The target was a DUF1272 domain-containing protein from Chlamydiota.

Target sequence: MDIACWKCGKHIADLPCRISFREMCPHCDSYLHCCKNCVNYQVGLPNNCKIPGTEHISYREGLNFCEEFVILGKAPGPQKDPKDALKRLFGD

Starting minibinder sequence: SFLRYFYRNVLDYIASLIEKYKKELSEEELVAFILEELDKDQEMMYAALLEQVRYNGGSKEDIKRYKSRRKAMKEAYELARKEAERMVKAAMN

Predicted starting complex, target first:
């Protein structure tokens, strides 16, 4: 699967369906298996998590071993050719 | 359980290494490579586990959970090292 990195926003291609604990963003070296990259992450809830009763994890950018982890994995936006960006600035 | 959860993840990692290198290495070379990668992986996972303890403040409960999980990880890697040879043989044949 292809995603945008939760921290740097850059495109990550060809991820397996089940990401391993050791999987990292190739651009910024952030962990992908972390609370901030989980669909259940929500600031303001108990433990900042939609799932009640989960283990307390204060290092939310660090590798977690949470069995409820589901990768958030924002789809990368449409990528624009740099030439197309120049056309908008100068050719429109 | 944590042992079962972690062991499955290690097996998935072994499978990914086999798929990546099976066309480049002999059976014996691939087994040796995987065992070496598991040693490095085990140390990285222990470090990550300890990092979580430090961030959580290192309470008595945090340390107890760390020791329990470290023991489970040790068992998972012992089982995974034995399984690695069978996985390579199956993939190469």
């Amino acid at each position: 699967m292809d995603i945008a990195c939760w921290k740097c926003g850059k495109h990550i291609a060809d991820l397996p369906c089940r990401i391993s604990f050791r999987e990292m963003c190739p651009h910024c070296d952030s962990y992908l298996h972390c609370c901030k990259n989980c669909v259940n992450y929500q600031v303001g809830l108990p433990n900042n998590c939609k799932i009640p009763g989960t283990e307390h994890i204060s290092y939310r950018e660090g590798l977690n071993f949470c069995e409820e982890f589901v990768i958030l994995g924002k789809a990368p936006g449409p990528q624009k050719d740099p030439k197309d960006a120049l056309k908008r600035l100068f050719g429109d | 359980s944590f042992l079962r959860y972690f062991y499955r993840n290690v097996l998935d990692y072994i499978a990914s290494l086999i798929e990546k290198y099976k066309k480049e290495l002999s059976e014996e070379e691939l087994v040796a490579f995987i065992l070496e990668e598991l040693d490095k992986d085990q140390e990285m996972m222990y470090a990550a586990l300890l990092e979580q303890v430090r961030y959580n403040g290192g309470s008595k409960e945090d340390i107890k959970r760390y020791k329990s999980r470290r023991k489970a990880m040790k068992e998972a890697y012992e089982l995974a090292r034995k399984e690695a040879e069978r996985m390579v043989k199956a993939a190469m044949n």

All structures and outcomes described here were predicted by computer rather than measured, and real binding may differ.

The first mutant changed the binder's F to L at position 6, Y to N at position 13 and R to K at position 69. It was predicted to bind more weakly than the starting design, which remained the baseline. F6 had packed against the target's F21 and F65, whereas the smaller leucine reached only F21. N13 exchanged packing on target R22 for a hydrogen bond to S20, and K69 preserved the salt bridge to target E55. The loss of aromatic packing was a plausible cause.

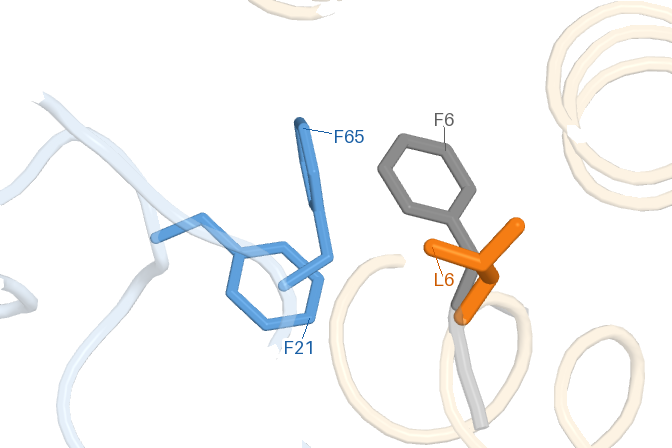
F to L at position 6, with the old side chain in gray, the new one in orange and target F21 and F65 in blue. Only one of the repeated predictions is pictured each time, with dashes for its possible hydrogen bonds; only those that persist from model to model count as bonds in the text.

Changing Y to E at position 55 and R to N at position 69 was expected to reduce affinity. The glutamate retained the tyrosine's backbone hydrogen bond to target S58 and its packing on Y59. The short, neutral N69, however, lost the salt bridge to target E55, and binder Y5 slipped off target F65.

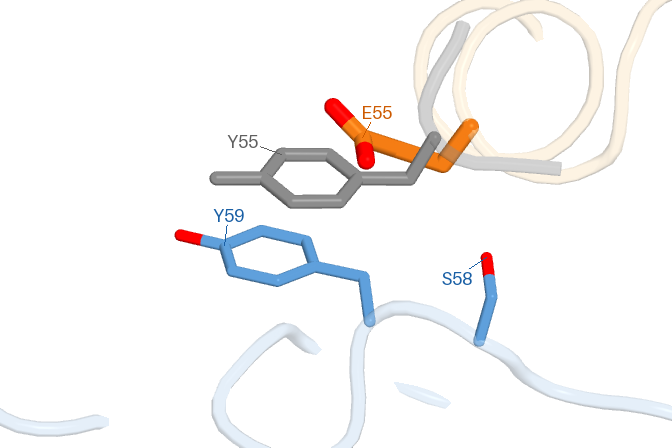
Y to E at position 55, beside target S58 and Y59.

A mutant with A to K at position 48 and N to V at position 56 was a poorer predicted binder. K48 stayed against target L63 and added packing and a hydrogen bond with Y31. N56 had hydrogen-bonded to the backbone and side chain of target S58, which the nonpolar valine only grazed. The new contacts apparently could not make up for those bonds.

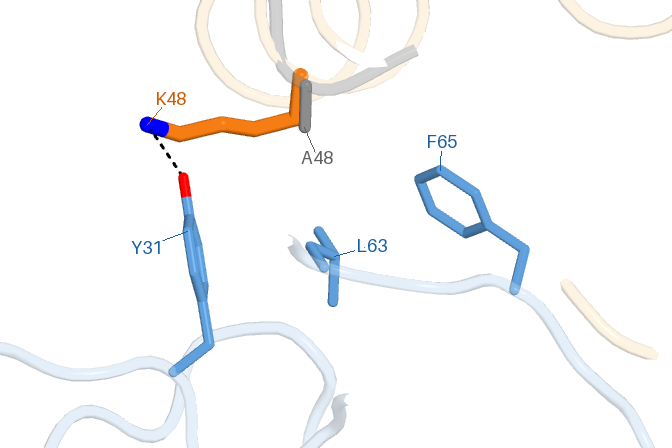
A to K at position 48, with target Y31, L63 and F65.

Together, S to N at position 1, E to Y at position 51 and Q to L at position 52 were predicted to destabilize the complex greatly. The mutant could not be placed reliably on the target, so its contacts were unknown. In the baseline, E51 lay against target Y59, and Q52 hydrogen-bonded to the backbone of Y59 and L63. A leucine side chain cannot make such bonds, which offered one explanation.

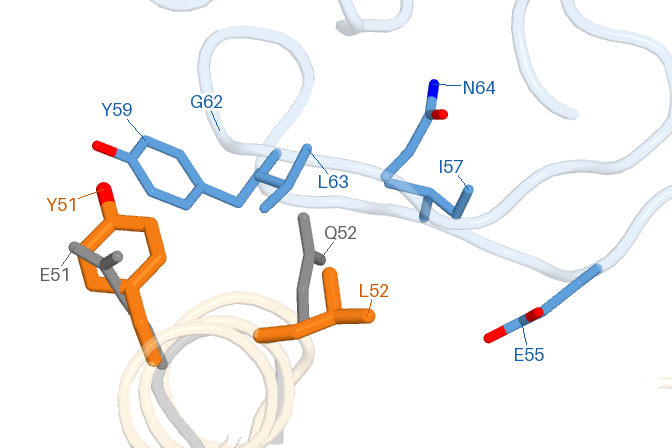
E to Y at position 51 and Q to L at position 52, overlaid on the baseline pose near target Y59 and L63.

With S to L at position 1, N to H at position 9 and R to Q at position 65, the design was predicted to bind more weakly. Position 1 had little contact to lose. H9 still packed on target F21 but lacked the asparagine's hydrogen bond to R22, while Q65 gave up a salt bridge to target E55. Either polar loss could have mattered.

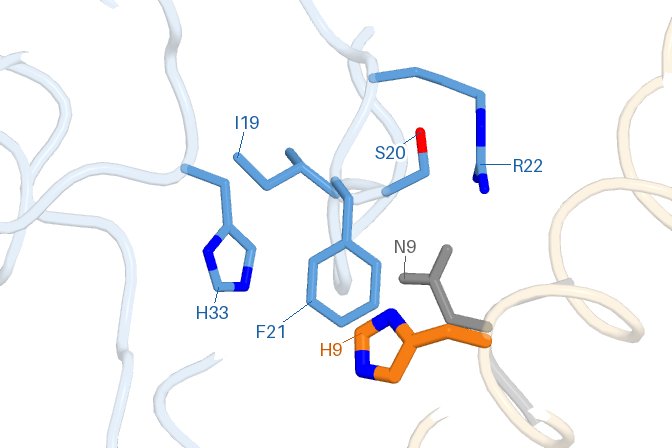
N to H at position 9, near target S20, F21 and R22.

The next mutant combined D to R at position 12, D to E at position 41 and Q to P at position 52, changes expected to reduce affinity. E41 kept the salt bridge to target R22, but R12 replaced an attraction to target R18 with a close approach of positive charges. Proline, which tends to disturb helices, rested on target Y59 without the glutamine's hydrogen bonds. Binder N9 also lost its bond to target R22.

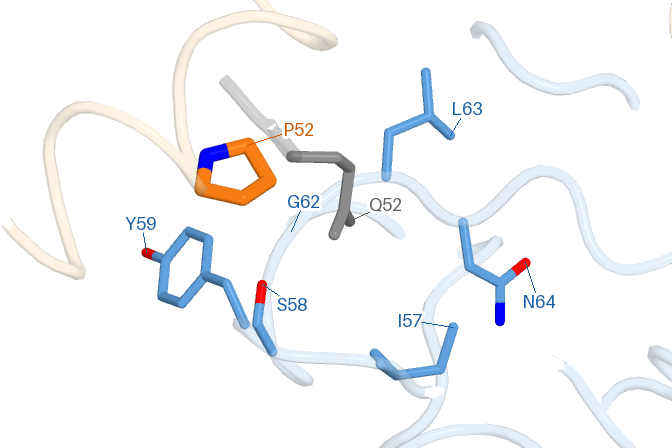
Q to P at position 52, among target S58, Y59 and L63.

A far poorer predicted binder resulted from the changes that follow in no fixed order only if considered together, so they are best read as one set.

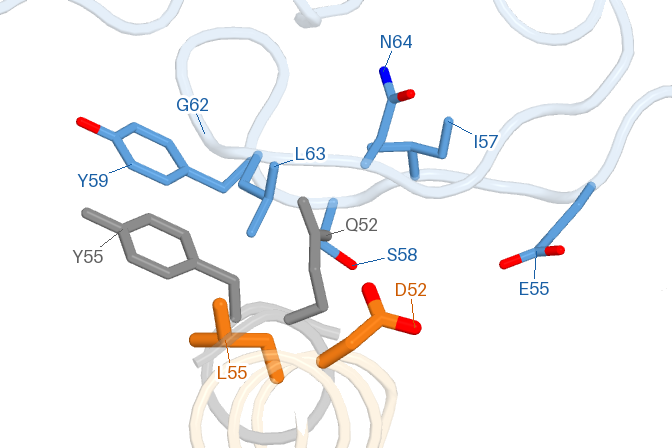
Q to D at position 52 and Y to L at position 55, near target S58, Y59 and L63.

That set was Q to D at position 52, Y to L at position 55 and R to Q at position 65. Aspartate, shorter than glutamine and lacking its hydrogen bond donor, made no lasting contact. L55 still packed on target Y59 but lost the backbone bond to S58, and Q65 scarcely reached target E55. The hold on this target loop seemed to loosen in several places at once.

Changing N to V at position 9 and D to R at position 12 was predicted to destabilize the complex. Valine kept the packing on target F21 but could not hydrogen-bond to R22, and R12 again faced the like charge of target R18. Binder Y5 also lost its packing on target F65 and C66. Both changes had removed polar partners from an arginine-bearing loop.

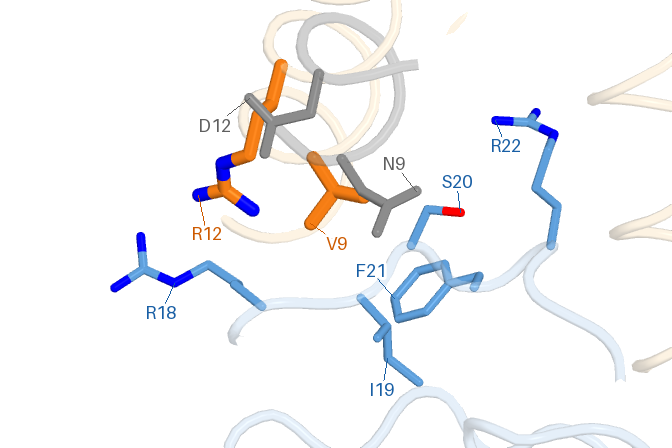
N to V at position 9 and D to R at position 12, with target R18, F21 and R22.

The pairing of R to E at position 8 with Y to F at position 13 left predicted affinity about the same, and was not kept. R8 had only brushed target R18, and the glutamate found no steady partner. F13 packed on target R22 as the tyrosine had, suggesting that the hydroxyl contributed little.

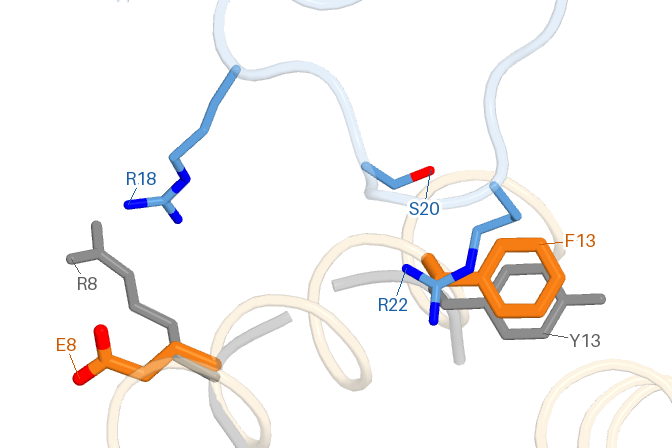
Y to F at position 13 and R to E at position 8, near target R18, S20 and R22.

A mutant carrying N to D at position 9 and Y to R at position 55 was predicted to bind more tightly, and became the baseline. D9 kept the packing on target F21, added packing on S20 and a hydrogen bond to the F21 backbone, and formed a salt bridge with R22. R55 stayed against target Y59, though without the backbone bond to S58, and binder N56 gained a bond to the Y59 backbone. A compact negative charge beside an arginine seemed the likelier source of the gain, although neither change was tested alone.

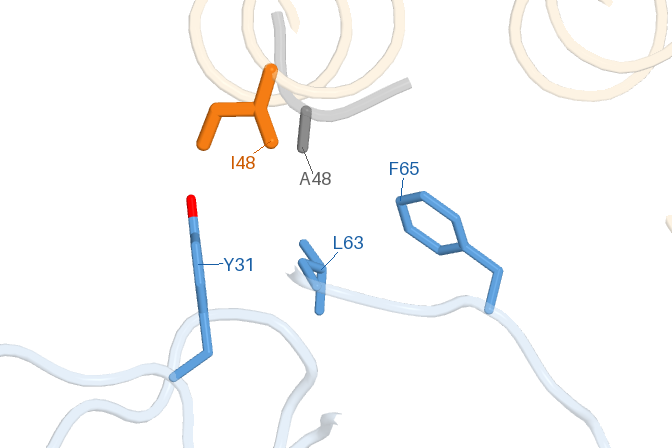
A to I at position 48, overlaid on the earlier pose near target Y31, L63 and F65.



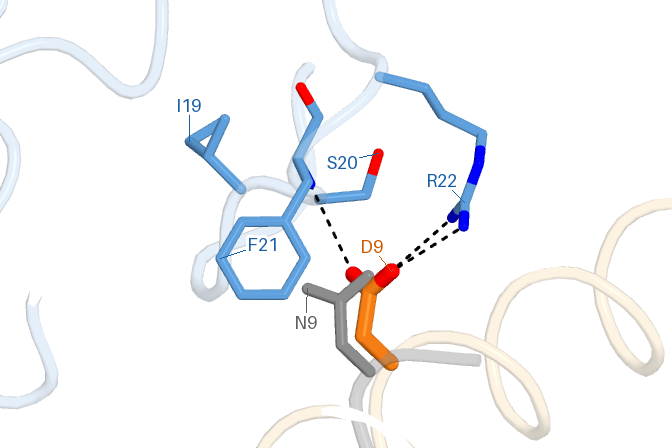
N to D at position 9, beside target S20, F21 and R22.

Just before that mutant, the starting design had been given F to L at position 2, A to I at position 48 and Y to V at position 77, and was predicted to bind far more weakly. No dependable pose emerged. F2 had packed on target F65 and A48 on L63, so a lost ring or crowding by the branched isoleucine was possible, but the contacts could not settle the cause.

On the baseline carrying D9 and R55, R to E at position 8 and M to L at position 45 made no appreciable difference to predicted binding, and were not kept. E8 removed both packing and a like-charge encounter with target R18. M45 had touched target F21, R22, L63 and F65, whereas leucine reached only F21. New packing and a backbone hydrogen bond on target F65, made by binder R69, may have compensated.

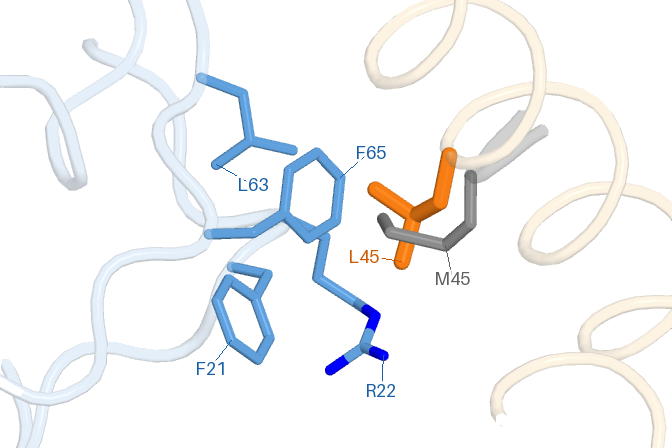
M to L at position 45, among target F21, R22, L63 and F65.

Changing M to S at position 45 and R to Y at position 69 was expected to reduce affinity sharply. The small, polar serine made only glancing contact with target F65, probably leaving the hydrophobic center of the interface underfilled. Y69 packed on and hydrogen-bonded to target E55, but could not supply the arginine's charge.

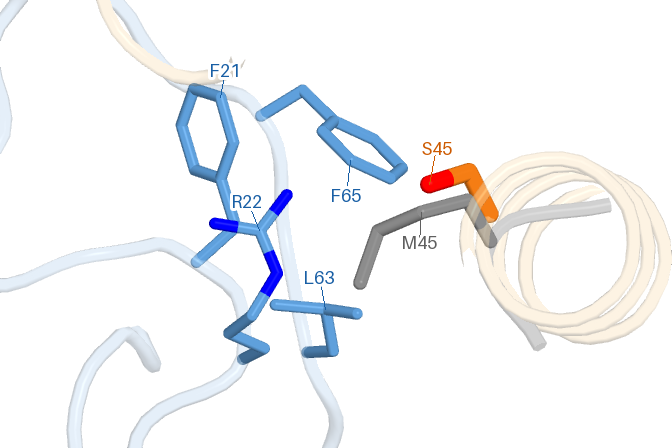
M to S at position 45, among target F21, R22, L63 and F65.

The mutant with R to Q at position 8 and D to Q at position 9 was a poorer predicted binder. Q8 made no lasting contact, much like the glutamate tolerated there earlier. Q9 kept only the packing on target F21, losing the S20 contact, the F21 backbone bond and the R22 salt bridge. This pointed to the aspartate as the more important loss.

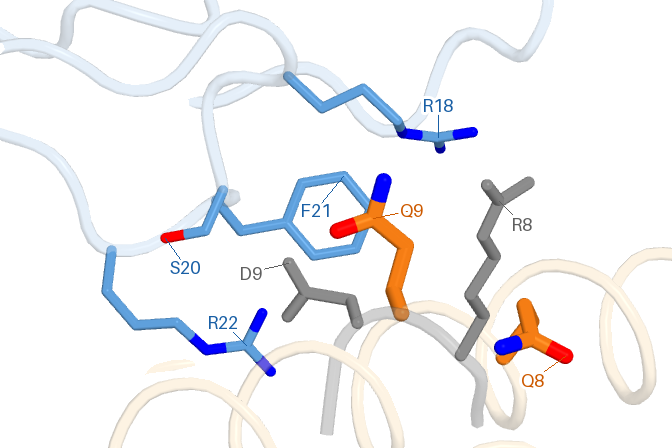
D to Q at position 9 and R to Q at position 8, with target R18, S20, F21 and R22.

Combining E to L at position 51 with R to K at position 69 was predicted to stabilize the complex, and both changes entered the baseline. L51 packed on target Y59 as the glutamate had, and a nonpolar side chain may have suited that ring better. K69 maintained the salt bridge to target E55. Binder A48 gained packing on target F65, and binder N56 shifted a hydrogen bond from the backbone of target Y59 to that of H56.

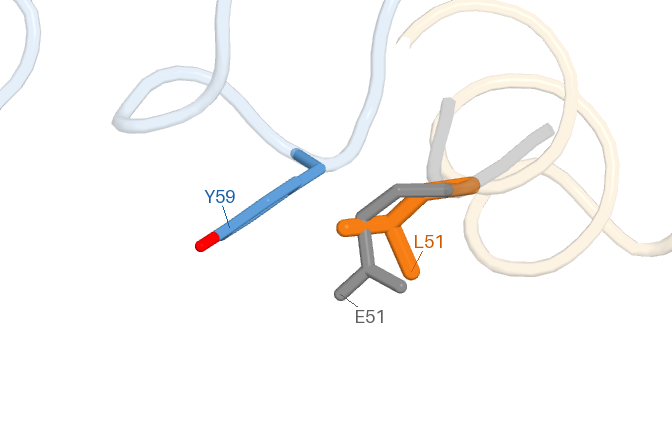
E to L at position 51, against target Y59.

With D to G at position 12 and D to Y at position 41, the design was predicted to bind much more weakly. Its position on the target became uncertain. The aspartates had formed salt bridges with target R18 and R22, respectively, and losing these was a likely cause. Glycine may also have loosened the first helix.

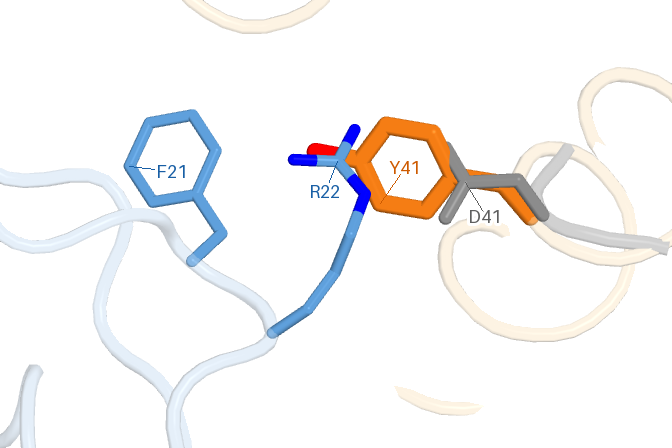
D to Y at position 41, overlaid on the baseline pose beside target F21 and R22.

The changes Y to W at position 13, V to L at position 53 and R to K at position 65 were expected to enhance affinity, and were carried forward. W13 packed on target R22, where its broader ring may have better accommodated the arginine's charge. Position 53 made no steady target contact before or after, and K65 still touched target E55 but lost the salt bridge. The contacts alone did not clearly explain the gain.

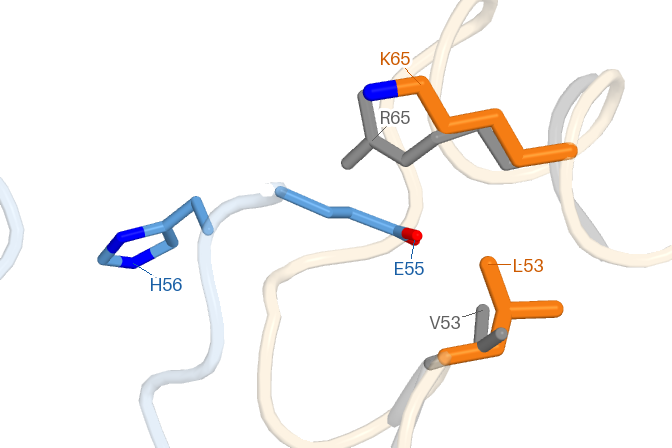
R to K at position 65 and V to L at position 53, near target E55 and H56.

This mutant was the best design overall and a far better predicted binder than the start, from which it differed by D9, W13, L51, L53, R55, K65 and K69.

Final sequence: SFLRYFYRDVLDWIASLIEKYKKELSEEELVAFILEELDKDQEMMYAALLLQLRRNGGSKEDIKKYKSKRKAMKEAYELARKEAERMVKAAMN

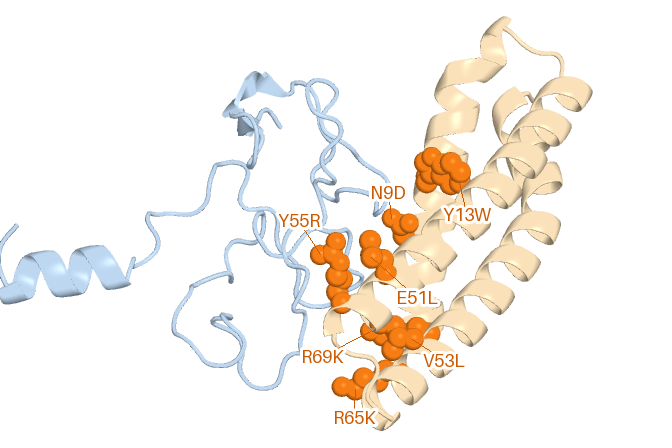
The whole final complex, with the target in pale blue, the binder in pale orange and side chains that differ from the start as orange spheres.

Overall, the predictions favored a binder that covered target F21, L63 and F65 with aromatic and other nonpolar side chains, supplied by F2, Y5, F6, M45, A48, L49 and M73. Around target R22, they favored acids at binder positions 9 and 41 and an aromatic ring at 13. Along the target loop from E55 to L63, the preferred design offered the hydrogen-bonding amides Q52 and N56, packed L51 and R55 against target Y59, and kept a positive charge at position 69 for target E55.

Because the changes always came in groups, the cautions remained inferences. The predictions disfavored mutants that stripped the amides from positions 52 or 56, put a small polar residue at 45, shrank the rings at 2 or 6, enlarged A48, removed the acids at 9 or 41, or set a positive charge at position 12 beside target R18.